Scientist: How does an antibody hold a surface crowded with lysine and arginine? It must accommodate all that positive charge, and replace the hydrogen bonds that polar groups lose when water leaves. Our target is a winged helix-turn-helix domain-containing protein.

Target sequence: MSNCETKVLSALKKGMRVTRKTAIQRGWCENLTATISDLRSKGYPIDTVTAKLPEGGSYTRYRLNQAAAS

Starting antibody Fv: VH: QVQLVQSGAEVKETGESLNISCKVSGNSFTDYEISWVRQMPGNGLEWMGRIDPGKNNINYRPSFQGHVTISADKSTSTAYLQWRSLKASDTAMYYCAREGPIGSSSGYTYDPFDIWGQGTMVTVSS VL: EIVMTQSPLTLPVTPGAPASISCRSSQSLVDDDGDNDLDWYLQKPGQSPQLLIYLASKRYSGVPDRFSGSGSGTDFTLKISRVEAEDVGVYYCMQPISYPDFGQGTRLEIK

Co-folded model of the target and the binder:
């Protein structure tokens, strides 16, 4: 697991806000989307959470999901 | 008016199961997250976990994961906290609380616990 | 886990006098937007907690202006300019930057 993946996964497990801004400002990753994709391919249940902005854009964060599998 | 109404007080024995509820009225159930907070007798507040009913996203404080189950039923606008087997140490007041989007000009950036249920007292005797 | 330490644990105050409650965190509560993610709650006797202050210094709707919050990083303060009888209860700070942690509480008493 890369250093970026390790830091992102650790933050997700602590319930911290994980956004593109987070990854850049903390020096974790340049490409958070690719990192999340890699973690998902390894079986980590990561949800994308979005909120609408007044201009019609959105803001994205990532969050683990600990719901039981069906 | 938004209200979180919890199920009534419970008196149980160790080993029994329990399901307590938090019914939300006055707003869209799927627009807000619901957290569960424990207060043991004579002690402070302890966050247990939360659910996003719209996405069925659930998170637990690690010490509660595997010990309780959080769920929601969108058709009844109700969140649940469940035990499969109660312990005497589960004796406490349990609150549900809504995470409200205050100052949300940029979206989901800050959601404090703005509305609380009245609490459900759970007493577990051995 | 972020350890939230409040002081004092019990605060007796004469009606009309000011009160000050300290909350310190084991880690910085500054988020990616530069805001201090620190909330204050009051639990009056026999009642559910209620929100007073969010983002360290912002008063929630309906909260009297005698309540004010300040601080940054790891050191935060709640002040009541003139304590009233209805202010009796336990005050909790809380951080939501990770899975929420509450302080142990400060019990405000009228003397």
């Amino acid at each position: 697991m890369s250093n970026c993946e390790t830091k992102v996964l650790s933050a997700l497990k602590k319930g911290m806000r994980v956004t593109r801004k987070t990854a850049i400002q903390r020096g974790w990753c340049e490409n958070l989307t690719a990192t999340i994709s890699d973690l998902r391919s390894k079986g980590y249940p990561i949800d994308t959470v979005t909120a609408k902005l007044p201009e019609g854009g959105s803001y994205t964060r990532y969050r683990l999901n600990q719901a039981a599998a069906s | 008016q938004v209200q979180l109404v919890q199920s009534g007080a419970e008196v149980k024995e160790t080993g029994e199961s329990l399901n307590i509820s938090c019914k939300v009225s006055g707003n869209s159930f799927t627009d807000y997250e619901i957290s569960w907070v424990r207060q043991m007798p004579g002690n402070g507040l302890e966050w247990m976990g939360r659910i996003d009913p719209g996405k069925n996203n659930i998170n637990y404080r690690p010490s509660f994961q595997g010990h309780v189950t959080i769920s929601a039923d969108k058709s009844t606008s109700t969140a649940y906290l469940q035990w499969r087997s109660l312990k005497a140490s589960d004796t406490a007041m349990y609150y549900c609380a809504r995470e409200g989007p205050i100052g949300s000009s940029s979206g989901y950036t800050y959601d404090p616990f703005d509305i609380w249920g009245q609490g459900t007292m759970v007493t577990v005797s051995s | 886990e972020i350890v939230m330490t409040q002081s004092p644990l019990t605060l007796p105050v004469t009606p009309g006098a000011p009160a000050s409650i300290s909350c310190r965190s084991s880690q910085s509560l500054v988020d990616d937007d530069g805001d201090n993610d620190l909330d204050w709650y009051l639990q009056k006797p026999g009642q559910s907690p209620q929100l007073l202050i969010y983002l360290a210094s912002k008063r929630y709707s309906g909260v009297p202006d005698r309540f004010s919050g300040s601080g940054s990083g790891t050191d935060f303060t709640l002040k009541i300019s003139r304590v009233e009888a209805e202010d009796v209860g336990v005050y909790y700070c809380m951080q939501p930057i990770s899975y929420p942690d509450f302080g142990q509480g400060t019990r405000l008493e009228i003397k």

Colleague: All structures and binding outcomes here are computed, not measured. Numbering runs sequentially along each chain.

Initially, heavy-chain CDR-H2 lies along target Arg63 to Ala67, and heavy-chain Glu33 forms a salt bridge with target Arg63. Aspartates in light-chain CDR-L1 pair with target Arg17, Lys21 and Arg26, while light-chain Tyr99 rests against target Lys14 and Gly15.

Scientist: What happens with heavy-chain Asn56 to Gln and Asn57 to Trp?

Colleague: The pair is predicted to destabilize the complex severely. In CDR-H2, the Asn56 backbone hydrogen-bonds to target Asn65, while Asn57 bonds to target Asp47 and the Leu64 backbone. The variant has no reliable binding pose. Tryptophan probably cannot reproduce the small amide's bonds, though either mutation could be responsible. The starting design remains the template, our best so far.

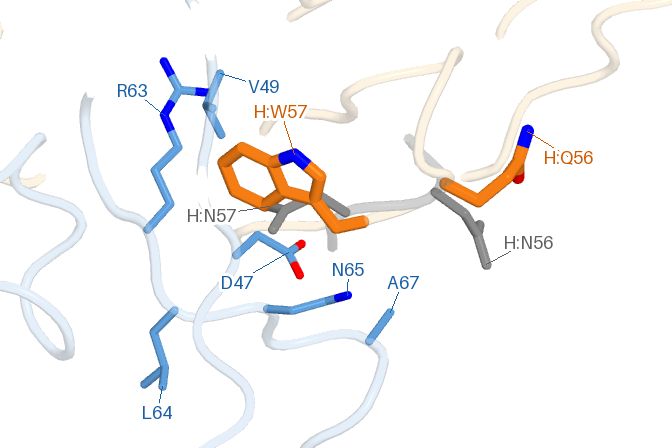
Heavy-chain Asn56 to Gln and Asn57 to Trp near target Asp47, Arg63 and Asn65, with old side chains gray, new ones orange and target residues blue. Only one of the repeated predictions is pictured each time, with dashes for its possible hydrogen bonds; a bond that most other predictions lack is treated as absent in the text.

Scientist: And heavy-chain Ile58 to His with Tyr108 to Lys?

Colleague: These are also predicted to destabilize the complex greatly. Ile58 uses its backbone to bond with target Asn65 and Gln66, and lies against target Ala67. Tyr108, in CDR-H3, only grazes the target around Arg17 and Tyr59. Histidine could in principle keep those backbone bonds, but the variant cannot be placed confidently, so the cause is unclear.

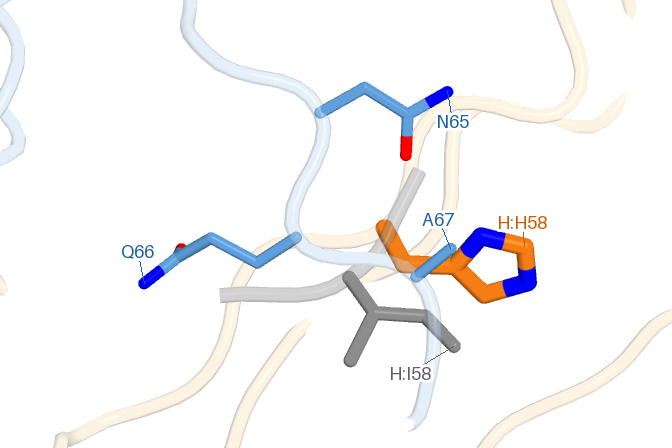
Heavy-chain Ile58 to His beside target Asn65, Gln66 and Ala67.

Scientist: What about heavy-chain Glu33 to Asp and light-chain Ser98 to Glu?

Colleague: This variant is predicted to stabilize the complex and becomes the template. Asp33, in CDR-H1, keeps the salt bridge to target Arg63 with a shorter side chain. In CDR-L3, Ser98 only brushes target Lys14, whereas Glu98 packs against it, putting an acid near a positive residue. Heavy-chain Tyr108 also settles against target Arg17. Better charge matching is plausible, but neither mutation can take sole credit.

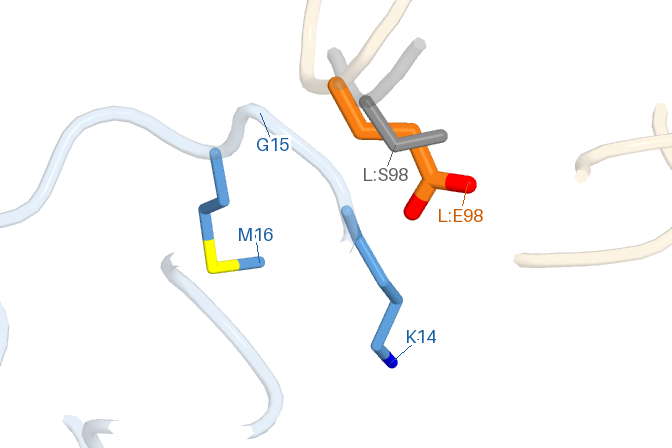
Light-chain Ser98 to Glu beside target Lys14, Gly15 and Met16.

Scientist: How do light-chain Asp32 to Asn and Ile97 to Arg fare?

Colleague: They are predicted to destabilize the complex sharply. In the template, Asp32 hydrogen-bonds to target Thr22, and Ile97 skims target Gly15 to Arg17. No dependable pose emerges afterward. Removing an acid while adding a base may be too much beside this positive surface.

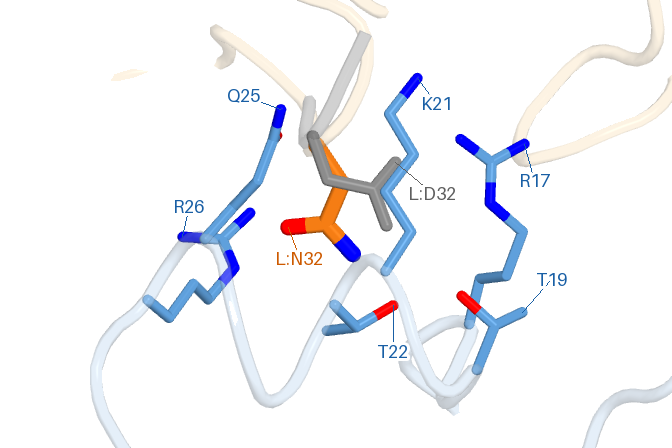
Light-chain Asp32 to Asn, overlaid on the template's pose, near target Lys21, Thr22 and Arg26.

Scientist: Suppose we change heavy-chain Lys55 to Val and Tyr108 to Met?

Colleague: Strong destabilization of the complex is predicted. Lys55 has only glancing contact with target Asp47 and Thr48, but Tyr108 now lies against target Arg17, Thr19, Lys21 and Tyr59, hydrogen-bonding to Thr19. Methionine lacks the ring and hydroxyl, which might matter in this loop, but without a trustworthy pose I cannot separate that from losing Lys55.

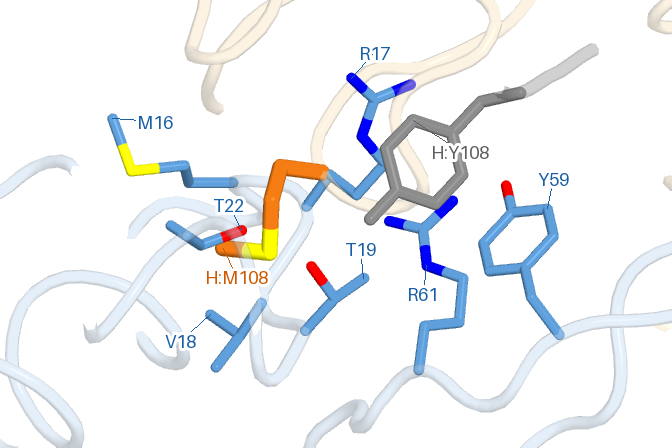
Heavy-chain Tyr108 to Met, overlaid on the template's pose, near target Arg17, Thr19 and Tyr59.

Scientist: What of heavy-chain Ser105 to Thr, with light-chain Ile97 to Glu and Glu98 to Phe?

Colleague: Together they are predicted to destabilize the complex greatly, leaving its arrangement uncertain. Ser105 has no consistent target contact and Ile97 very little, whereas Glu98 meets target Lys14. Losing that glutamate is a reasonable suspect, and a new acid next door does not rescue the combination.

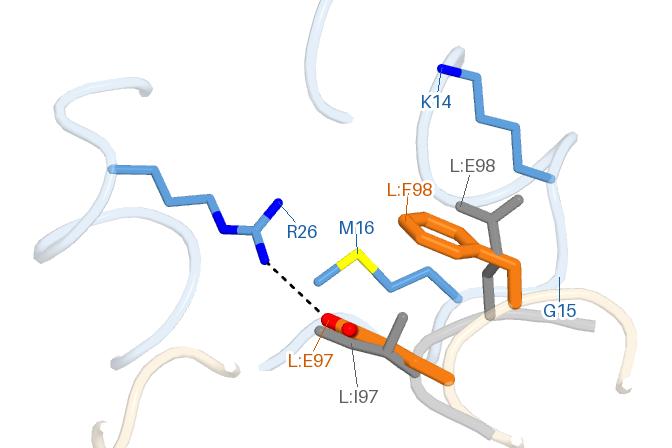
Light-chain Ile97 to Glu and Glu98 to Phe near target Lys14, Met16 and Arg26.

Scientist: And heavy-chain Asp33 to Tyr with light-chain Asp31 to Trp?

Colleague: That is predicted to destabilize the complex severely. Heavy-chain Asp33 pairs with target Arg63, while light-chain Asp31 only grazes target Arg17 in this template. The variant's contacts are unresolved, but bulky neutral rings cannot form salt bridges, and the lost negative charge probably hurts.

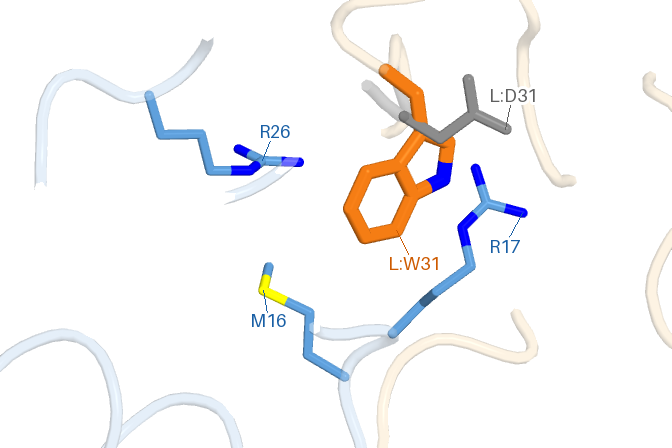
Light-chain Asp31 to Trp, overlaid on the template's pose, near target Met16, Arg17 and Arg26.

Scientist: What follows from heavy-chain Asp33 to Phe and light-chain Glu98 to Phe?

Colleague: Again the prediction is a strongly destabilized complex, with no reliable pose. Target Arg63 and Lys14 both lose their acidic partners. Aromatic rings can interact favorably with cations, but they appear not to substitute for this pair of carboxylates.

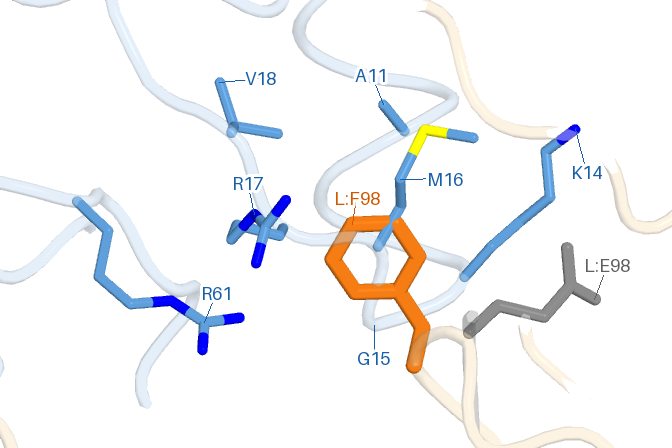
Light-chain Glu98 to Phe, overlaid on the template's pose, near target Lys14, Gly15 and Met16.

Scientist: Consider heavy-chain Asp31 to Pro, with light-chain Asp32 to Asn and Tyr99 to Pro.

Colleague: These are predicted to destabilize the complex heavily. In the template, heavy-chain Asp31 forms a salt bridge with target Lys52, light-chain Asp32 bonds to target Thr22, and Tyr99 makes a backbone-to-backbone hydrogen bond with target Lys14. The variant finds no convincing placement. Proline restricts the backbone and lacks an amide hydrogen, so loop distortion may compound the loss of charge.

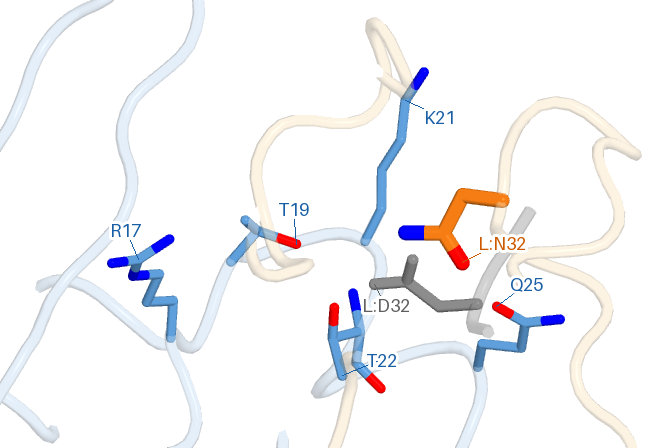
Light-chain Asp32 to Asn near target Lys21, Thr22 and Gln25.

Scientist: How about heavy-chain Asp52 to Asn, Tyr108 to Val and Thr109 to Ser?

Colleague: The combination is predicted to stabilize the complex, and all three enter the template. Asn52 packs against target Val49, which Asp52 only brushes; a neutral amide may be easier to bury there. Val108 gives up the tyrosine's contacts, and Ser109 meets target Tyr59 where Thr109 meets target Leu53.

Elsewhere, heavy-chain Lys55 bonds to the target Thr48 backbone, heavy-chain Asn57 reaches target Val49, and heavy-chain Asn59 bonds to target Arg63, although light-chain Asp33 loses a salt bridge to target Arg17. A better-seated CDR-H2 may outweigh the losses. Tyr108 is evidently dispensable in this combination.

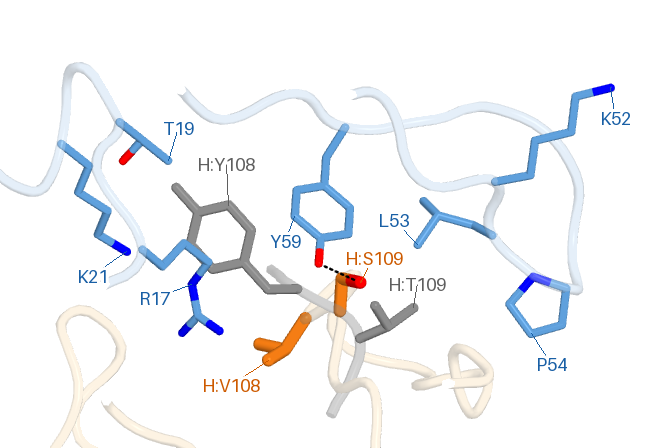
Heavy-chain Tyr108 to Val and Thr109 to Ser near target Arg17, Leu53 and Tyr59.

Scientist: What do heavy-chain Gly107 to Ser and light-chain Ile97 to Lys do?

Colleague: They are predicted to destabilize the complex. Gly107 has no lasting target contact, and Ser107 merely grazes target Arg17. Lys97 trades isoleucine's faint contacts for a place near target Arg26, a like charge. Heavy-chain Val108 and Ser109 gain hydrogen bonds to target Arg17, but heavy-chain Asp33 loses a salt bridge to target Arg61, and heavy-chain Asn59 its bond to target Arg63. That exchange may be unfavorable, though neither mutation is isolated.

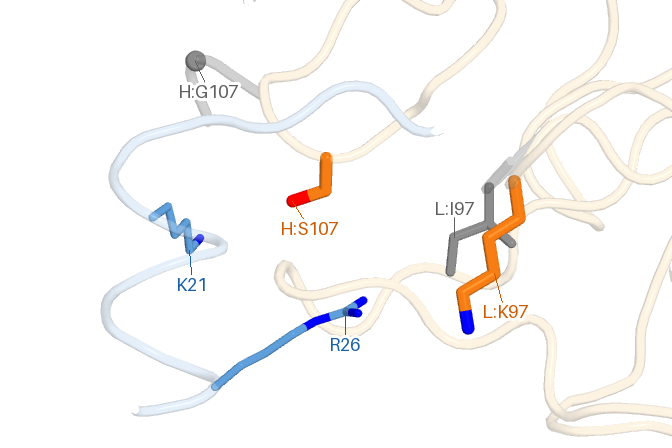
Light-chain Ile97 to Lys and heavy-chain Gly107 to Ser, with target Lys21 and Arg26.

Scientist: And heavy-chain Ser104 to Pro with Ser109 to Arg?

Colleague: Here the complex is predicted to be greatly destabilized. Position 104 shifts its faint contact from target Glu55 to Pro54. Arg109 abandons serine's packing against target Tyr59 and only skims target Arg17 and Arg61. Target Arg17 gains salt bridges, but heavy-chain Asp33 loses target Arg61, and heavy-chain Asp111 its bond to target Tyr59. A long cation among arginines, or a stiffened loop, could drive this rearrangement.

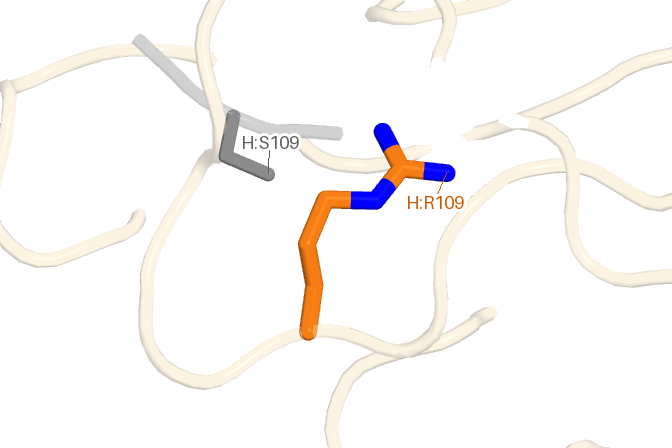
Heavy-chain Ser109 to Arg, with the template overlaid on the variant's pose and no target residue close enough to draw.

Scientist: What happens with heavy-chain Tyr110 to Phe and light-chain Ile97 to Lys?

Colleague: This pair is predicted to stabilize the complex, giving a new template. Tyr110 has no steady partner, while Phe110, lacking the hydroxyl, lightly touches target Gly15 and Arg61. Lys97 again approaches target Arg26. The backbones of heavy-chain Ser106 and Val108 gain bonds to target Arg17 and Arg61 respectively, and heavy-chain Asn57 bonds to the target Arg63 backbone. Against that, heavy-chain Asp33 loses its bridge to target Arg61, and heavy-chain Lys55 and Asn59 lose their recently gained bonds.

Since Lys97 also appears in the unfavorable Ser107 variant, the accompanying mutation seems decisive. Phe110 may help CDR-H3 settle, but its direct contacts explain little.

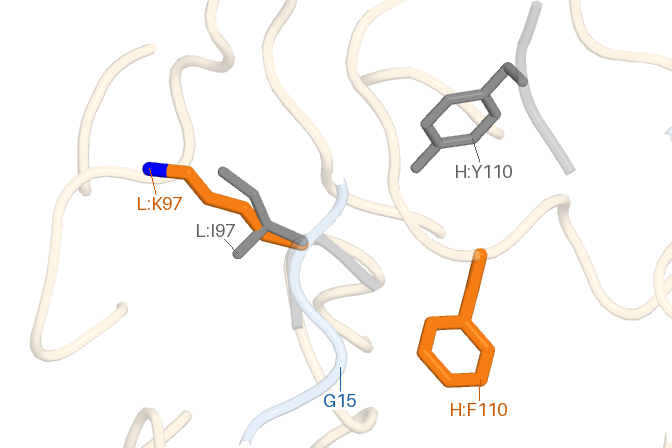
Heavy-chain Tyr110 to Phe and light-chain Ile97 to Lys, with target Gly15.

Scientist: What about heavy-chain Pro101 to Tyr and light-chain Asp32 to Tyr?

Colleague: They are predicted to destabilize the complex strongly. Pro101 grazes target Lys52 and Pro54, while Tyr101 packs against target Ala51. Asp32 hydrogen-bonds to target Lys21 and Thr22 and forms a salt bridge with target Arg26; Tyr32 simply leans on that arginine. The new bonds from heavy-chain Asn57 and Val108 also disappear. Added packing apparently cannot repay the lost polar interactions.

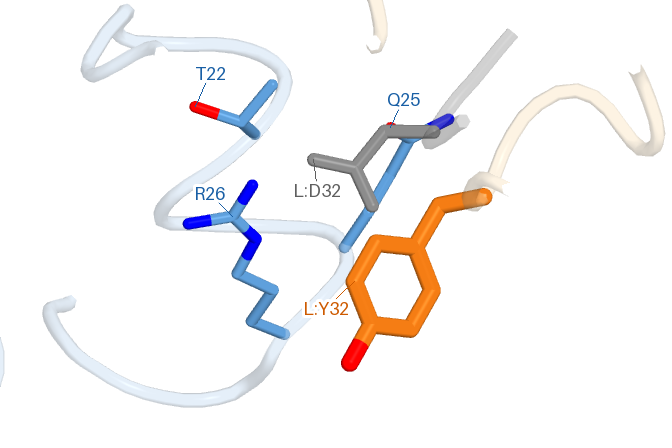
Light-chain Asp32 to Tyr beside target Thr22, Gln25 and Arg26.

Scientist: And heavy-chain Gly107 to Asn with Ser109 to Asn?

Colleague: A large destabilization of the complex is predicted, and the contacts hardly explain it. Asn107 gains packing and a backbone bond with target Arg17, which glycine only brushes. Asn109 keeps serine's contacts with target Met16, Arg17 and Arg61. Heavy-chain Ser106 does lose its bond to target Arg17, and light-chain Tyr99 its contact with target Lys13. Larger side chains may strain the loop.

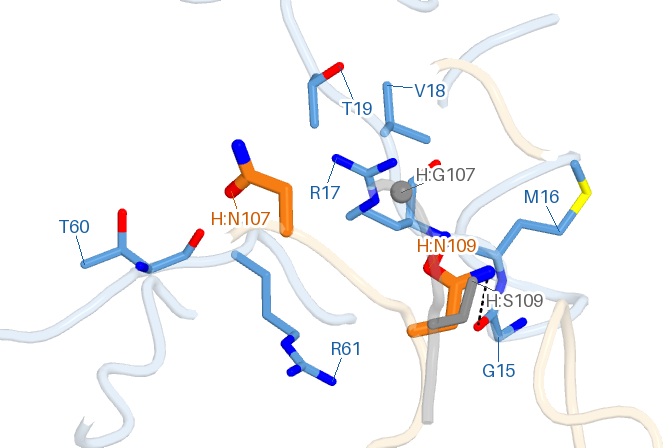
Heavy-chain Gly107 to Asn and Ser109 to Asn near target Met16, Arg17 and Arg61.

Scientist: How do heavy-chain Asp33 to Phe and Ser109 to Val compare?

Colleague: They are predicted to destabilize the complex severely, and no credible pose results. Phenylalanine cannot keep the salt bridge to target Arg63. Valine puts a branched, nonpolar group where serine fits against target Met16 and bonds to the target Arg17 backbone. Either could contribute.

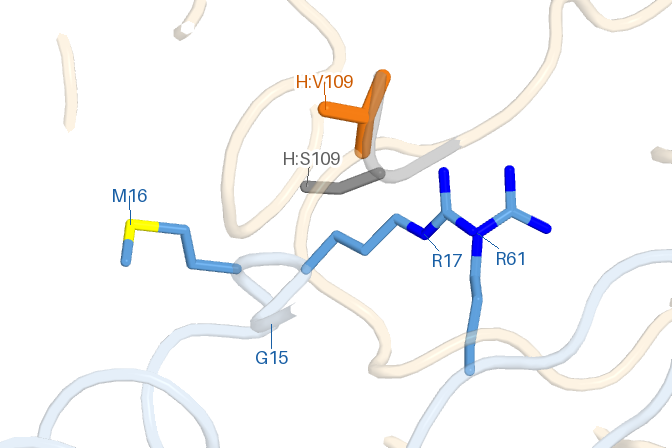
Heavy-chain Ser109 to Val, overlaid on the template's pose, near target Met16, Arg17 and Arg61.

Scientist: Which design comes out best overall?

Colleague: The template carrying heavy-chain Glu33 to Asp, Asp52 to Asn, Tyr108 to Val, Thr109 to Ser and Tyr110 to Phe, plus light-chain Ile97 to Lys and Ser98 to Glu. It is predicted to form a far more stable complex than the starting design, with a confidently modelled interface.

Final sequence: VH: QVQLVQSGAEVKETGESLNISCKVSGNSFTDYDISWVRQMPGNGLEWMGRINPGKNNINYRPSFQGHVTISADKSTSTAYLQWRSLKASDTAMYYCAREGPIGSSSGVSFDPFDIWGQGTMVTVSS VL: EIVMTQSPLTLPVTPGAPASISCRSSQSLVDDDGDNDLDWYLQKPGQSPQLLIYLASKRYSGVPDRFSGSGSGTDFTLKISRVEAEDVGVYYCMQPKEYPDFGQGTRLEIK

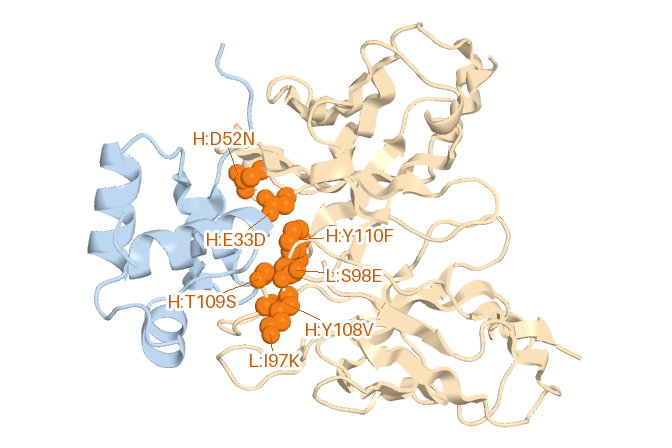
The whole final complex, with the target pale blue, the antibody pale orange and side chains that differ from the start as orange spheres.

Scientist: So what does this target want from a binder?

Colleague: The predictions favor acids facing its basic residues: heavy-chain Asp31, Asp33 and Asp111 at target Lys52, Arg63 and Arg61, and light-chain Asp32, Asp33 and Glu98 at target Arg26, Lys21 and Lys14, respectively. They favor small amides at heavy-chain 52 and 57 near target Val49, backbone hydrogen bonds along target Arg63 to Gln66, and light-chain Tyr99 against target Lys14. In CDR-H3, they favor compact Gly107 and Ser109 alongside Val108 and Phe110, with the loop's backbone reaching target Arg17 and Arg61.

They disfavor variants that swap interface acids for aromatics, put bulk at heavy-chain 57 or 109, or introduce prolines into contact loops. Charge alone is not the rule, since the best design drops an acid at heavy-chain 52 and tolerates light-chain Lys97. Because every variant combines mutations, these preferences for single positions remain inferences.